# Mutating a minibinder against MutT

The target is MutT from *Nonomuraea*, an 8-oxo-dGTP pyrophosphatase of the NUDIX family. The site is a short helix and nearby loops, offering hydrophobic side chains, acidic residues and exposed backbone.

Target sequence, possibly one domain of the protein: MTEIPLRRFTARVLPVDARGRVLLLYGFDPAHPDSPYWFTIGGAAEKEESLEQAAARELFEEVGITAAPERFGRPLETHTVEFSFADRAYVQDQTYFPVRVDTAEVRFDHMEEIELATTLGHRWWGADELEASGEVYHPPILPALIRRAAAPS

Starting binder, 91 residues: MSDEEAQDLLDFLEGAQPYSRVEKPLVERGDAAKAETKRLRAEGRHEEADAIFAKRLRYRDLLREVAKAFGNPERRERRRDVIEAKVKALQ

A model of the two together, with the target as the first chain:
Amino acid sequence: MTEIPLRRFTARVLPVDARGRVLLLYGFDPAHPDSPYWFTIGGAAEKEESLEQAAARELFEEVGITAAPERFGRPLETHTVEFSFADRAYVQDQTYFPVRVDTAEVRFDHMEEIELATTLGHRWWGADELEASGEVYHPPILPALIRRAAAPS
Amino acid sequence: MSDEEAQDLLDFLEGAQPYSRVEKPLVERGDAAKAETKRLRAEGRHEEADAIFAKRLRYRDLLREVAKAFGNPERRERRRDVIEAKVKALQ
């Protein structure tokens, strides 16, 4: 376990389908492999990358869906979390972007290898469905974020 | 998979190598297969790309088992047989 957390600035993505559902991933932290959870697509912005560019890149890498950076408008939420993965700890500024998408098809071809190994599944979730499900998910406000992402603009 | 990478995984099962030591080569092997798959598809060589993609998934499956074994001896023992089999299949 590291003694010094890594600081990251992350873009999280809520892709919204025609039915107002949001695509989430299901996976585990190696430190707690028996406690999988639902979480948003996304990851850290790279050097010289805007958050909108990171959102577009992460969406494509993790689930194979293309959306230009200009499609990522006003964020739904920004907050800071402490996050651990295996033996590393992070302090992450999380910025959440909605994006409407035309396809339900998900492809993992472009996913990074550790994510591919620790991601067990995916599902399009409605907000009420997730809230009532009894499932473990992060962030705790995720059903509210889904409602906001799905709301007519 | 090299003999050294395989031995490091066996040593990890015994608690003699850390998770990060064995994670890195598996990620690198997966990344190489990912890049080769992309190249083959761009060249229209889809059957060959599918074969390399299948090899990538074998590395993914091994990495998944190693990740599930992280943290303590009980997890390593629970996963020993499957990890050893997957290491042998990739040598």

All structures and binding changes here come from computation, not measurement. Every mutation is in the binder, and each variant is built from and compared with the best design so far.

## Val27Ile, Leu63Pro, Arg64Tyr, Phe70Tyr

This variant falls far behind the start in the prediction, with no reliable binding pose. Originally, binder Leu63 rests against target Ile114 and Ala117, while binder Arg64 hydrogen-bonds to the target backbone at Leu116, Ala117 and Thr119. Proline probably distorts the binder's third helix, and tyrosine cannot reproduce arginine's bonding, though neither effect is isolated.

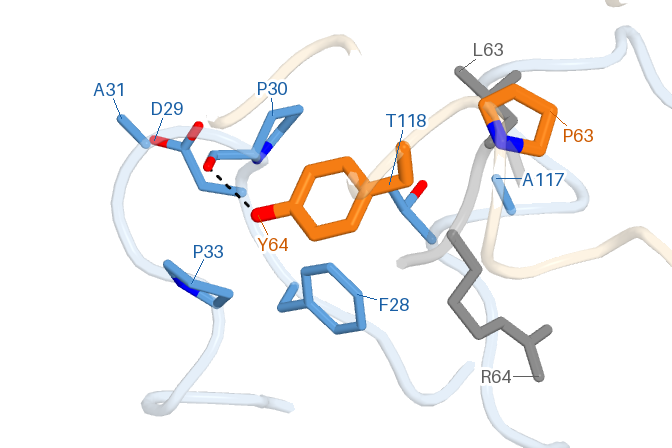
Arg64Tyr and Leu63Pro near target Phe28 and Ala117, with old side chains gray, new ones orange and target residues blue. These views use one predicted model apiece and draw its polar contacts as dashes; the text counts only contacts that most of the models share.

## Gly30Ala, Lys34Ser, Arg60Val, Arg64Glu

These mutations are predicted to diminish binding sharply, leaving the complex uncertain. Binder Lys34 normally bonds to the backbone of target His110 and Met111, and binder Arg60 covers target Leu116 and Ala117. Removing three positive charges and adding a negative one plausibly suits this acidic site poorly.

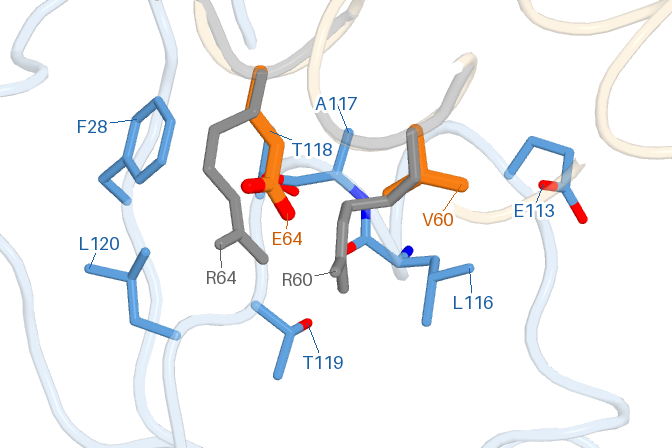
Arg64Glu and Arg60Val, overlaid on the earlier pose beside target Leu116 and Ala117.

## Asp31Ala, Leu57Tyr, Lys68Met, Arg78Lys

The combination outperforms the start in silico and becomes the best design so far. Asp31Ala removes a negative charge beside target Glu113, probably easing repulsion. Binder Tyr57 lies against target Leu116, which the smaller leucine only grazes.

Binder Met68 keeps lysine's contacts with target Phe28 and Pro33. Arg78Lys gives up a salt bridge to target Asp34, while another appears between binder Glu23 and target Arg88. All four mutations carry forward, with no individual credit established.

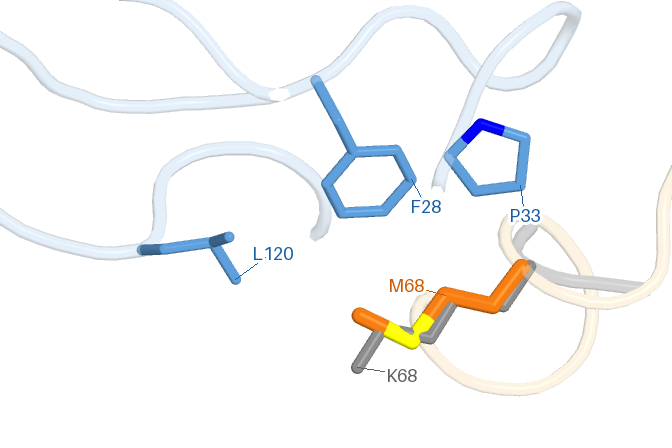
Lys68Met beside target Phe28, Pro33 and Leu120.

## Gly30Asn, Ala67Lys, Phe70Ile, Arg75Tyr

This set badly underperforms the new best design in silico and cannot be placed with confidence. Beforehand, binder Ala67, Phe70 and Arg75 all meet the target loop spanning Phe28 to Pro33. Putting a charge against its hydrophobic rings could be costly, but so could the other changes.

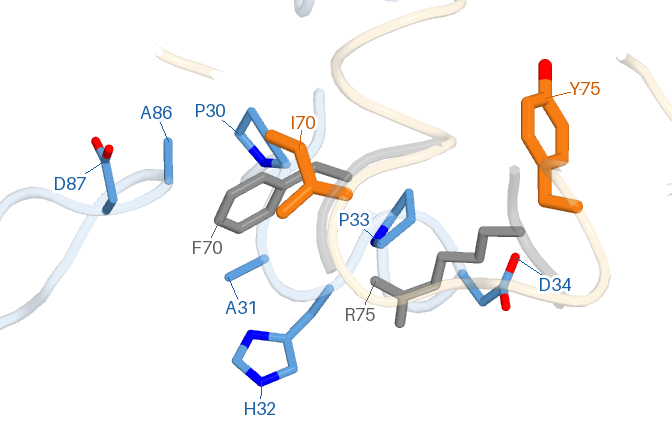
Phe70Ile and Arg75Tyr, superimposed on the earlier pose near target Pro30, Ala31 and Pro33.

## Ser20His, Gly30Lys, Arg56Val, Arg64Ile

Predicted binding diminishes greatly, and no dependable pose emerges. Binder Arg56 ordinarily pairs with target Glu113 and hydrogen-bonds to the backbone of target Asp109 and Met111. Valine's side chain can do neither, and isoleucine likewise lacks the hydrogen-bond donors of binder Arg64, so lost polar contacts are a likely contributor.

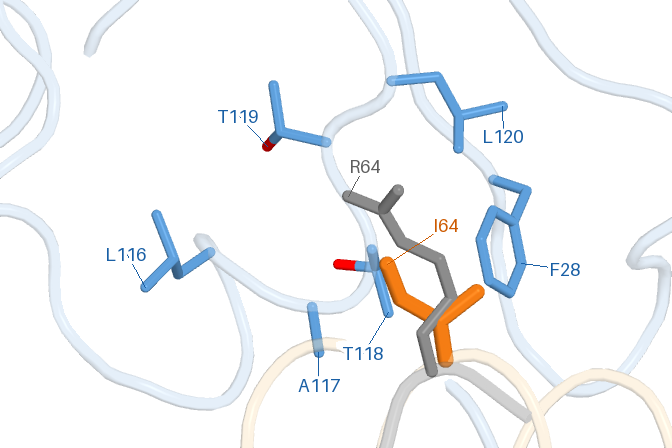
Arg64Ile, laid over the earlier pose by target Leu116, Ala117 and Thr119.

## Gly30Tyr, Lys34Arg, Lys38Gln, Ala67Met

The variant comes out far behind in the prediction, its placement unresolved. Lys34Arg preserves the charge near target His110, and binder Lys38 has no lasting contact to lose. The most drastic size change is Gly30Tyr, which may crowd target Glu113, though the cause remains open.

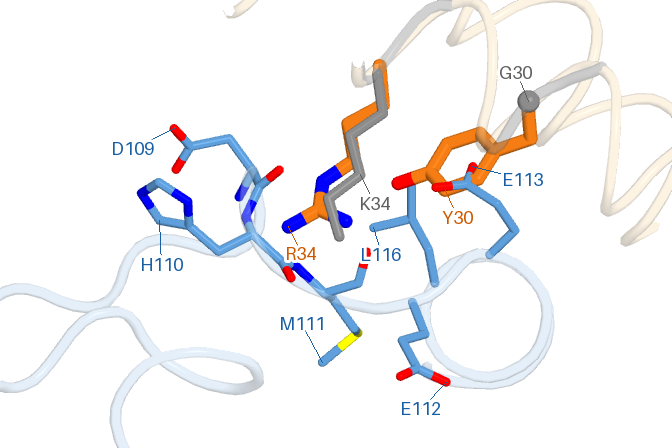
Lys34Arg and Gly30Tyr, overlaid on the earlier pose near target His110 and Glu113.

## Val27Leu, Gly30Ala, Lys38Leu, Arg56Leu

Together these underperform heavily in silico, without a convincing complex. Binder Val27 and Gly30 only brush target Glu113 before mutation, whereas binder Arg56 forms a salt bridge with it. Surrounding that carboxylate with hydrocarbon while removing its partner is probably unfavorable.

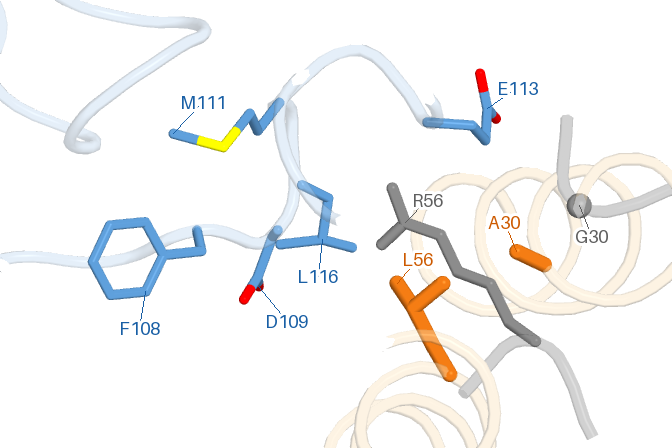
Arg56Leu and Gly30Ala near target Asp109, Met111 and Glu113.

## Phe70Ile

On its own, Phe70Ile is predicted to diminish binding. From a binder loop, phenylalanine spans target Pro30, Ala31, Ala86 and Asp87, while isoleucine retains only Pro30. The broad ring seems to bridge two target loops in a way the shorter, branched chain cannot.

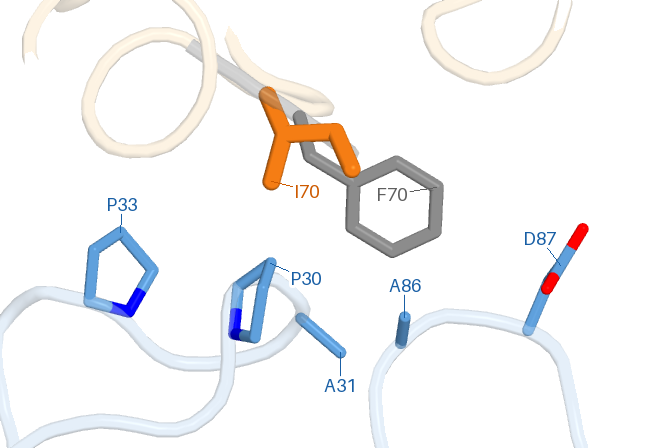
Phe70Ile with target Pro30, Ala31, Ala86 and Asp87.

## Met68Lys

Restoring lysine leaves predicted binding about level, so methionine stays. Both residues lie against target Phe28 and Pro33, presumably because lysine's hydrocarbon stem can stand in for methionine. Elsewhere, binder Lys34 loses its hydrogen bond to target Met111. The reversal suggests that the earlier gain owes little to Lys68Met.

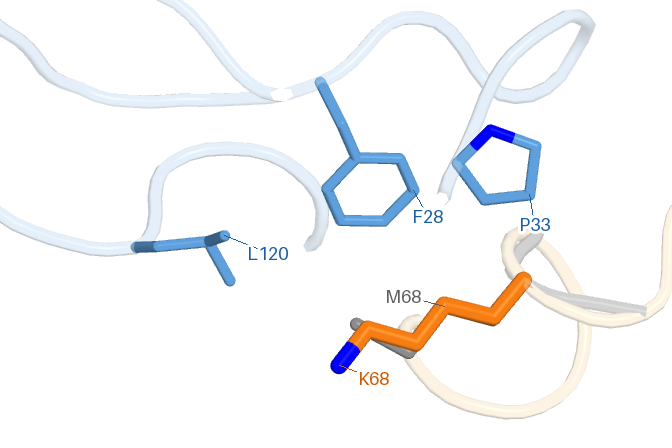
Met68Lys next to target Phe28 and Pro33.

## Glu23Ser, Ala31Arg, Lys34Glu, Arg60Ile

The prediction puts this variant far behind, with no trustworthy pose. Glu23Ser removes the acid that pairs with target Arg88 and leans on target Ile114. Lys34Glu reverses a charge facing the target's acidic stretch from Asp109 to Glu113. Either could contribute to the loss.

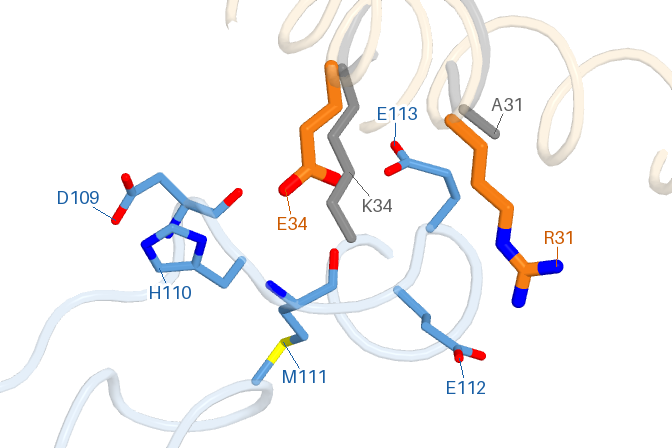
Lys34Glu and Ala31Arg, superimposed on the earlier pose by target His110, Glu112 and Glu113.

## Tyr19Ile, Ala31Arg, Leu63Ala, Arg64Lys

These changes are expected to diminish binding severely, and the binder's position becomes uncertain. Alanine probably cannot fill the space binder Leu63 occupies against target Ile114 and Ala117. Arg64Lys keeps the charge but loses the forked guanidinium group, which can reach several backbone oxygens at once. Their separate costs are unknown.

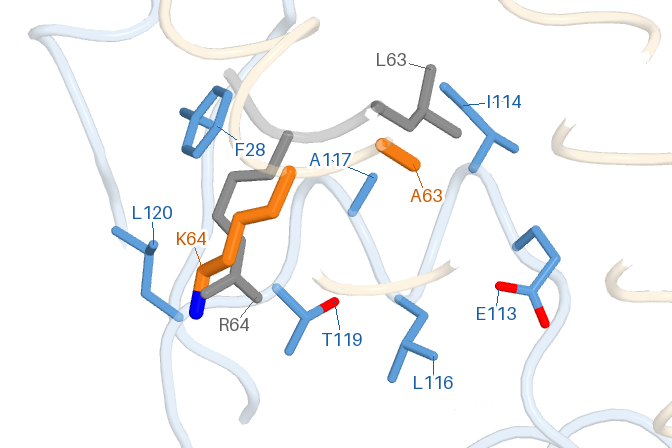
Arg64Lys and Leu63Ala near target Ile114, Ala117 and Thr119.

## Ala67Ile

Ala67Ile is predicted to boost binding and joins the best design so far. Isoleucine meets the same target residues as alanine, Phe28 and Pro30, likely covering their rings more fully. The earlier lysine and methionine here both come with Gly30 mutations, so they say little about this position.

Contacts also shift elsewhere. Binder Val27 takes over from Leu63 against target Ile114, binder Tyr19 leaves target Ala86, and binder Glu23 loses its salt bridge to target Arg88.

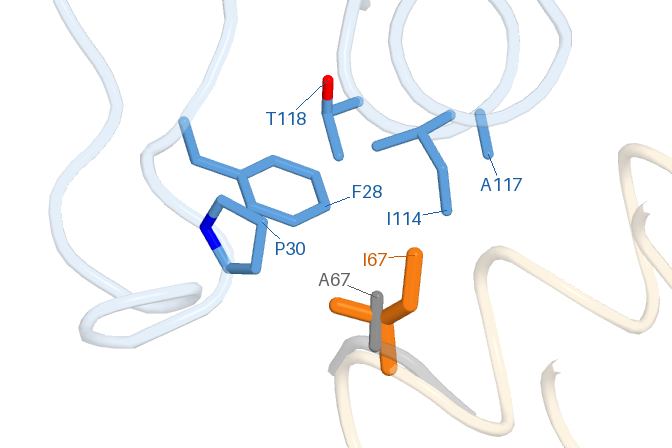
Ala67Ile beside target Phe28 and Pro30.

## Gly30Arg

This single mutation underperforms dramatically in silico, leaving no credible pose. The glycine, in the binder's second helix, only skims target Glu113, and arginine might seem a natural partner for that acid. More likely, the helix passes too close to allow a side chain. That would fit every earlier variant that changes Gly30, even to alanine, and it weakens the case against their other mutations.

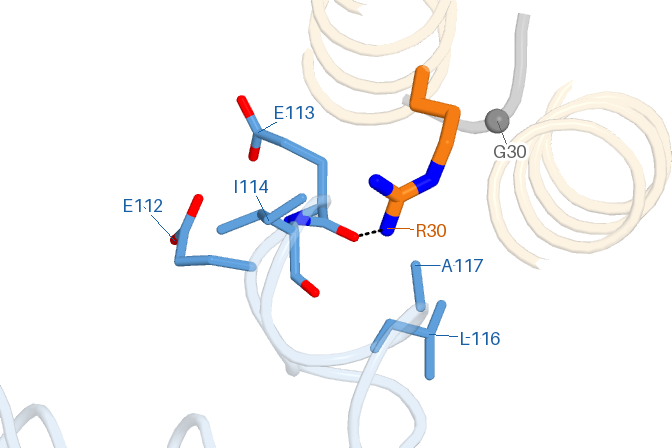
Gly30Arg near target Glu112, Glu113 and Ile114.

## Gln17Met

Predicted binding is essentially unchanged, and the mutation is not kept. Neither side chain at this binder loop position holds a contact with the target. Binder Leu63 regains its contact with target Ile114, to no evident benefit.

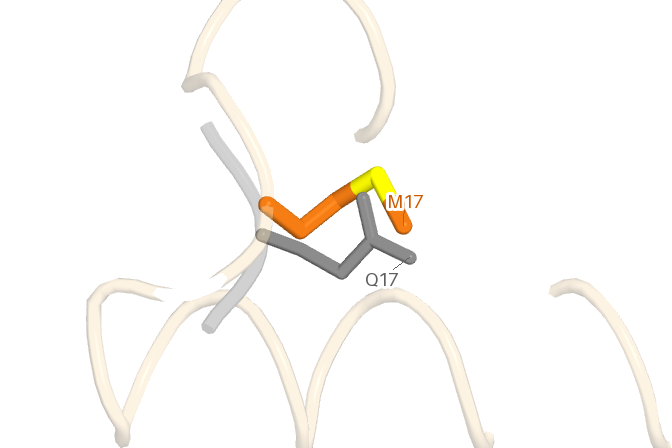
Gln17Met, with no target residue close enough to draw.

## Glu23Asp, Ala31Leu, Arg64Lys, Arg75Leu

This variant lands far behind in the prediction and lacks a reliable pose. In the best design so far, binder Arg75 rests on target Pro33 and forms a salt bridge with target Asp34, which leucine cannot do. Arg64Lys again threatens backbone hydrogen bonds, and Glu23Asp may fall short of target Ile114. The blame could be shared.

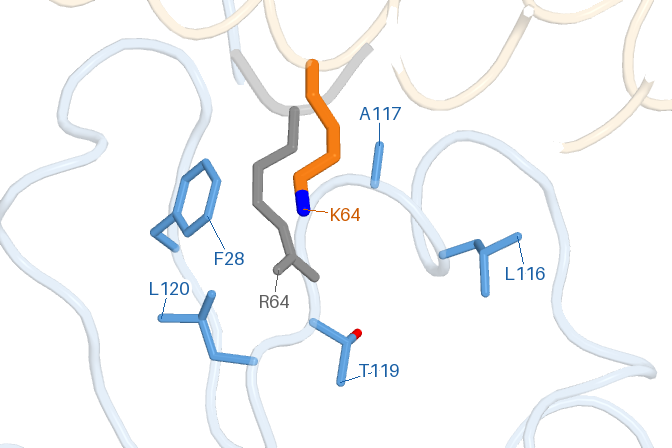
Arg64Lys beside target Ala117, Thr119 and Leu120.

## Asn72Asp

Asn72Asp performs about the same in silico and is not carried forward. Neither residue in this binder loop steadily engages the target, which probably explains why the added charge matters little.

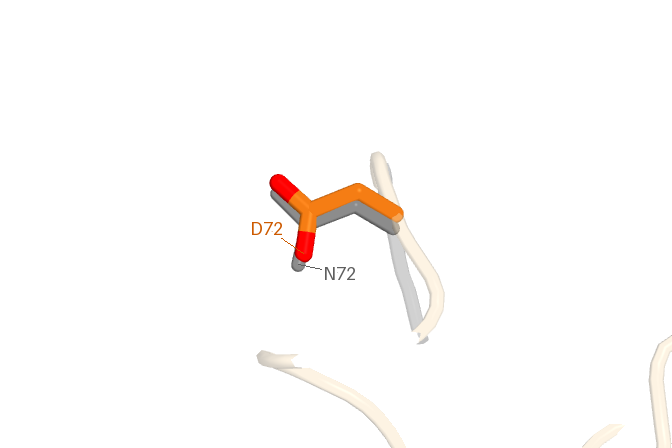
Asn72Asp, with no target residue near enough to show.

## The resulting design

The best design overall carries Asp31Ala, Leu57Tyr, Ala67Ile, Lys68Met and Arg78Lys. It comes out far ahead of the start in the prediction, with a confidently modelled interface.

Its sequence: MSDEEAQDLLDFLEGAQPYSRVEKPLVERGAAAKAETKRLRAEGRHEEADAIFAKRYRYRDLLREVIMAFGNPERREKRRDVIEAKVKALQ

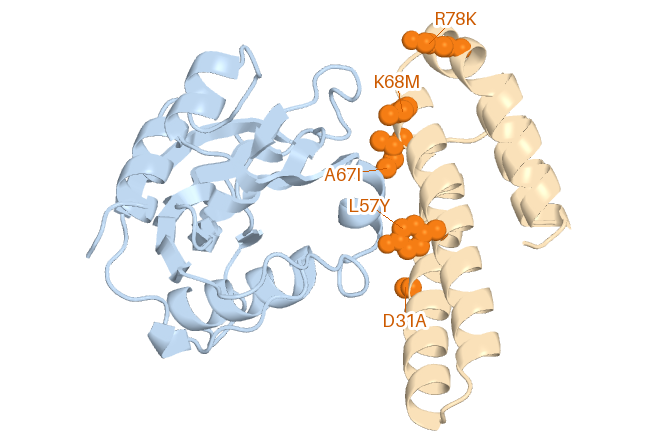
The whole complex, with the target pale blue, the binder pale orange and side chains that differ from the start as orange spheres.

## What this target wants

Along the target's Asp109 to Thr119 stretch, the predictions favor long, positive side chains that hydrogen-bond to backbone: binder Lys34, Arg56, Arg60 and Arg64. The first two also pair with target Glu112 and Glu113 respectively, as binder Arg75 does with target Asp34. Support for these comes from contacts and combined mutations only.

Hydrophobic coverage is favored too. Against target Phe28 and Pro30, binder position 67 does better with isoleucine than alanine, while neighboring 68 accepts methionine or lysine. Binder Val27, Tyr57 and Leu63 cover target Ile114, Leu116 and Ala117. Phenylalanine is preferred to isoleucine at binder position 70, although it is not among the final design's main contacts.

The predictions favor keeping glycine at binder position 30 and, more tentatively, a small neutral residue at 31. They argue against crowding target Glu113, placing acids near it, or shortening the arginines that reach the target's backbone.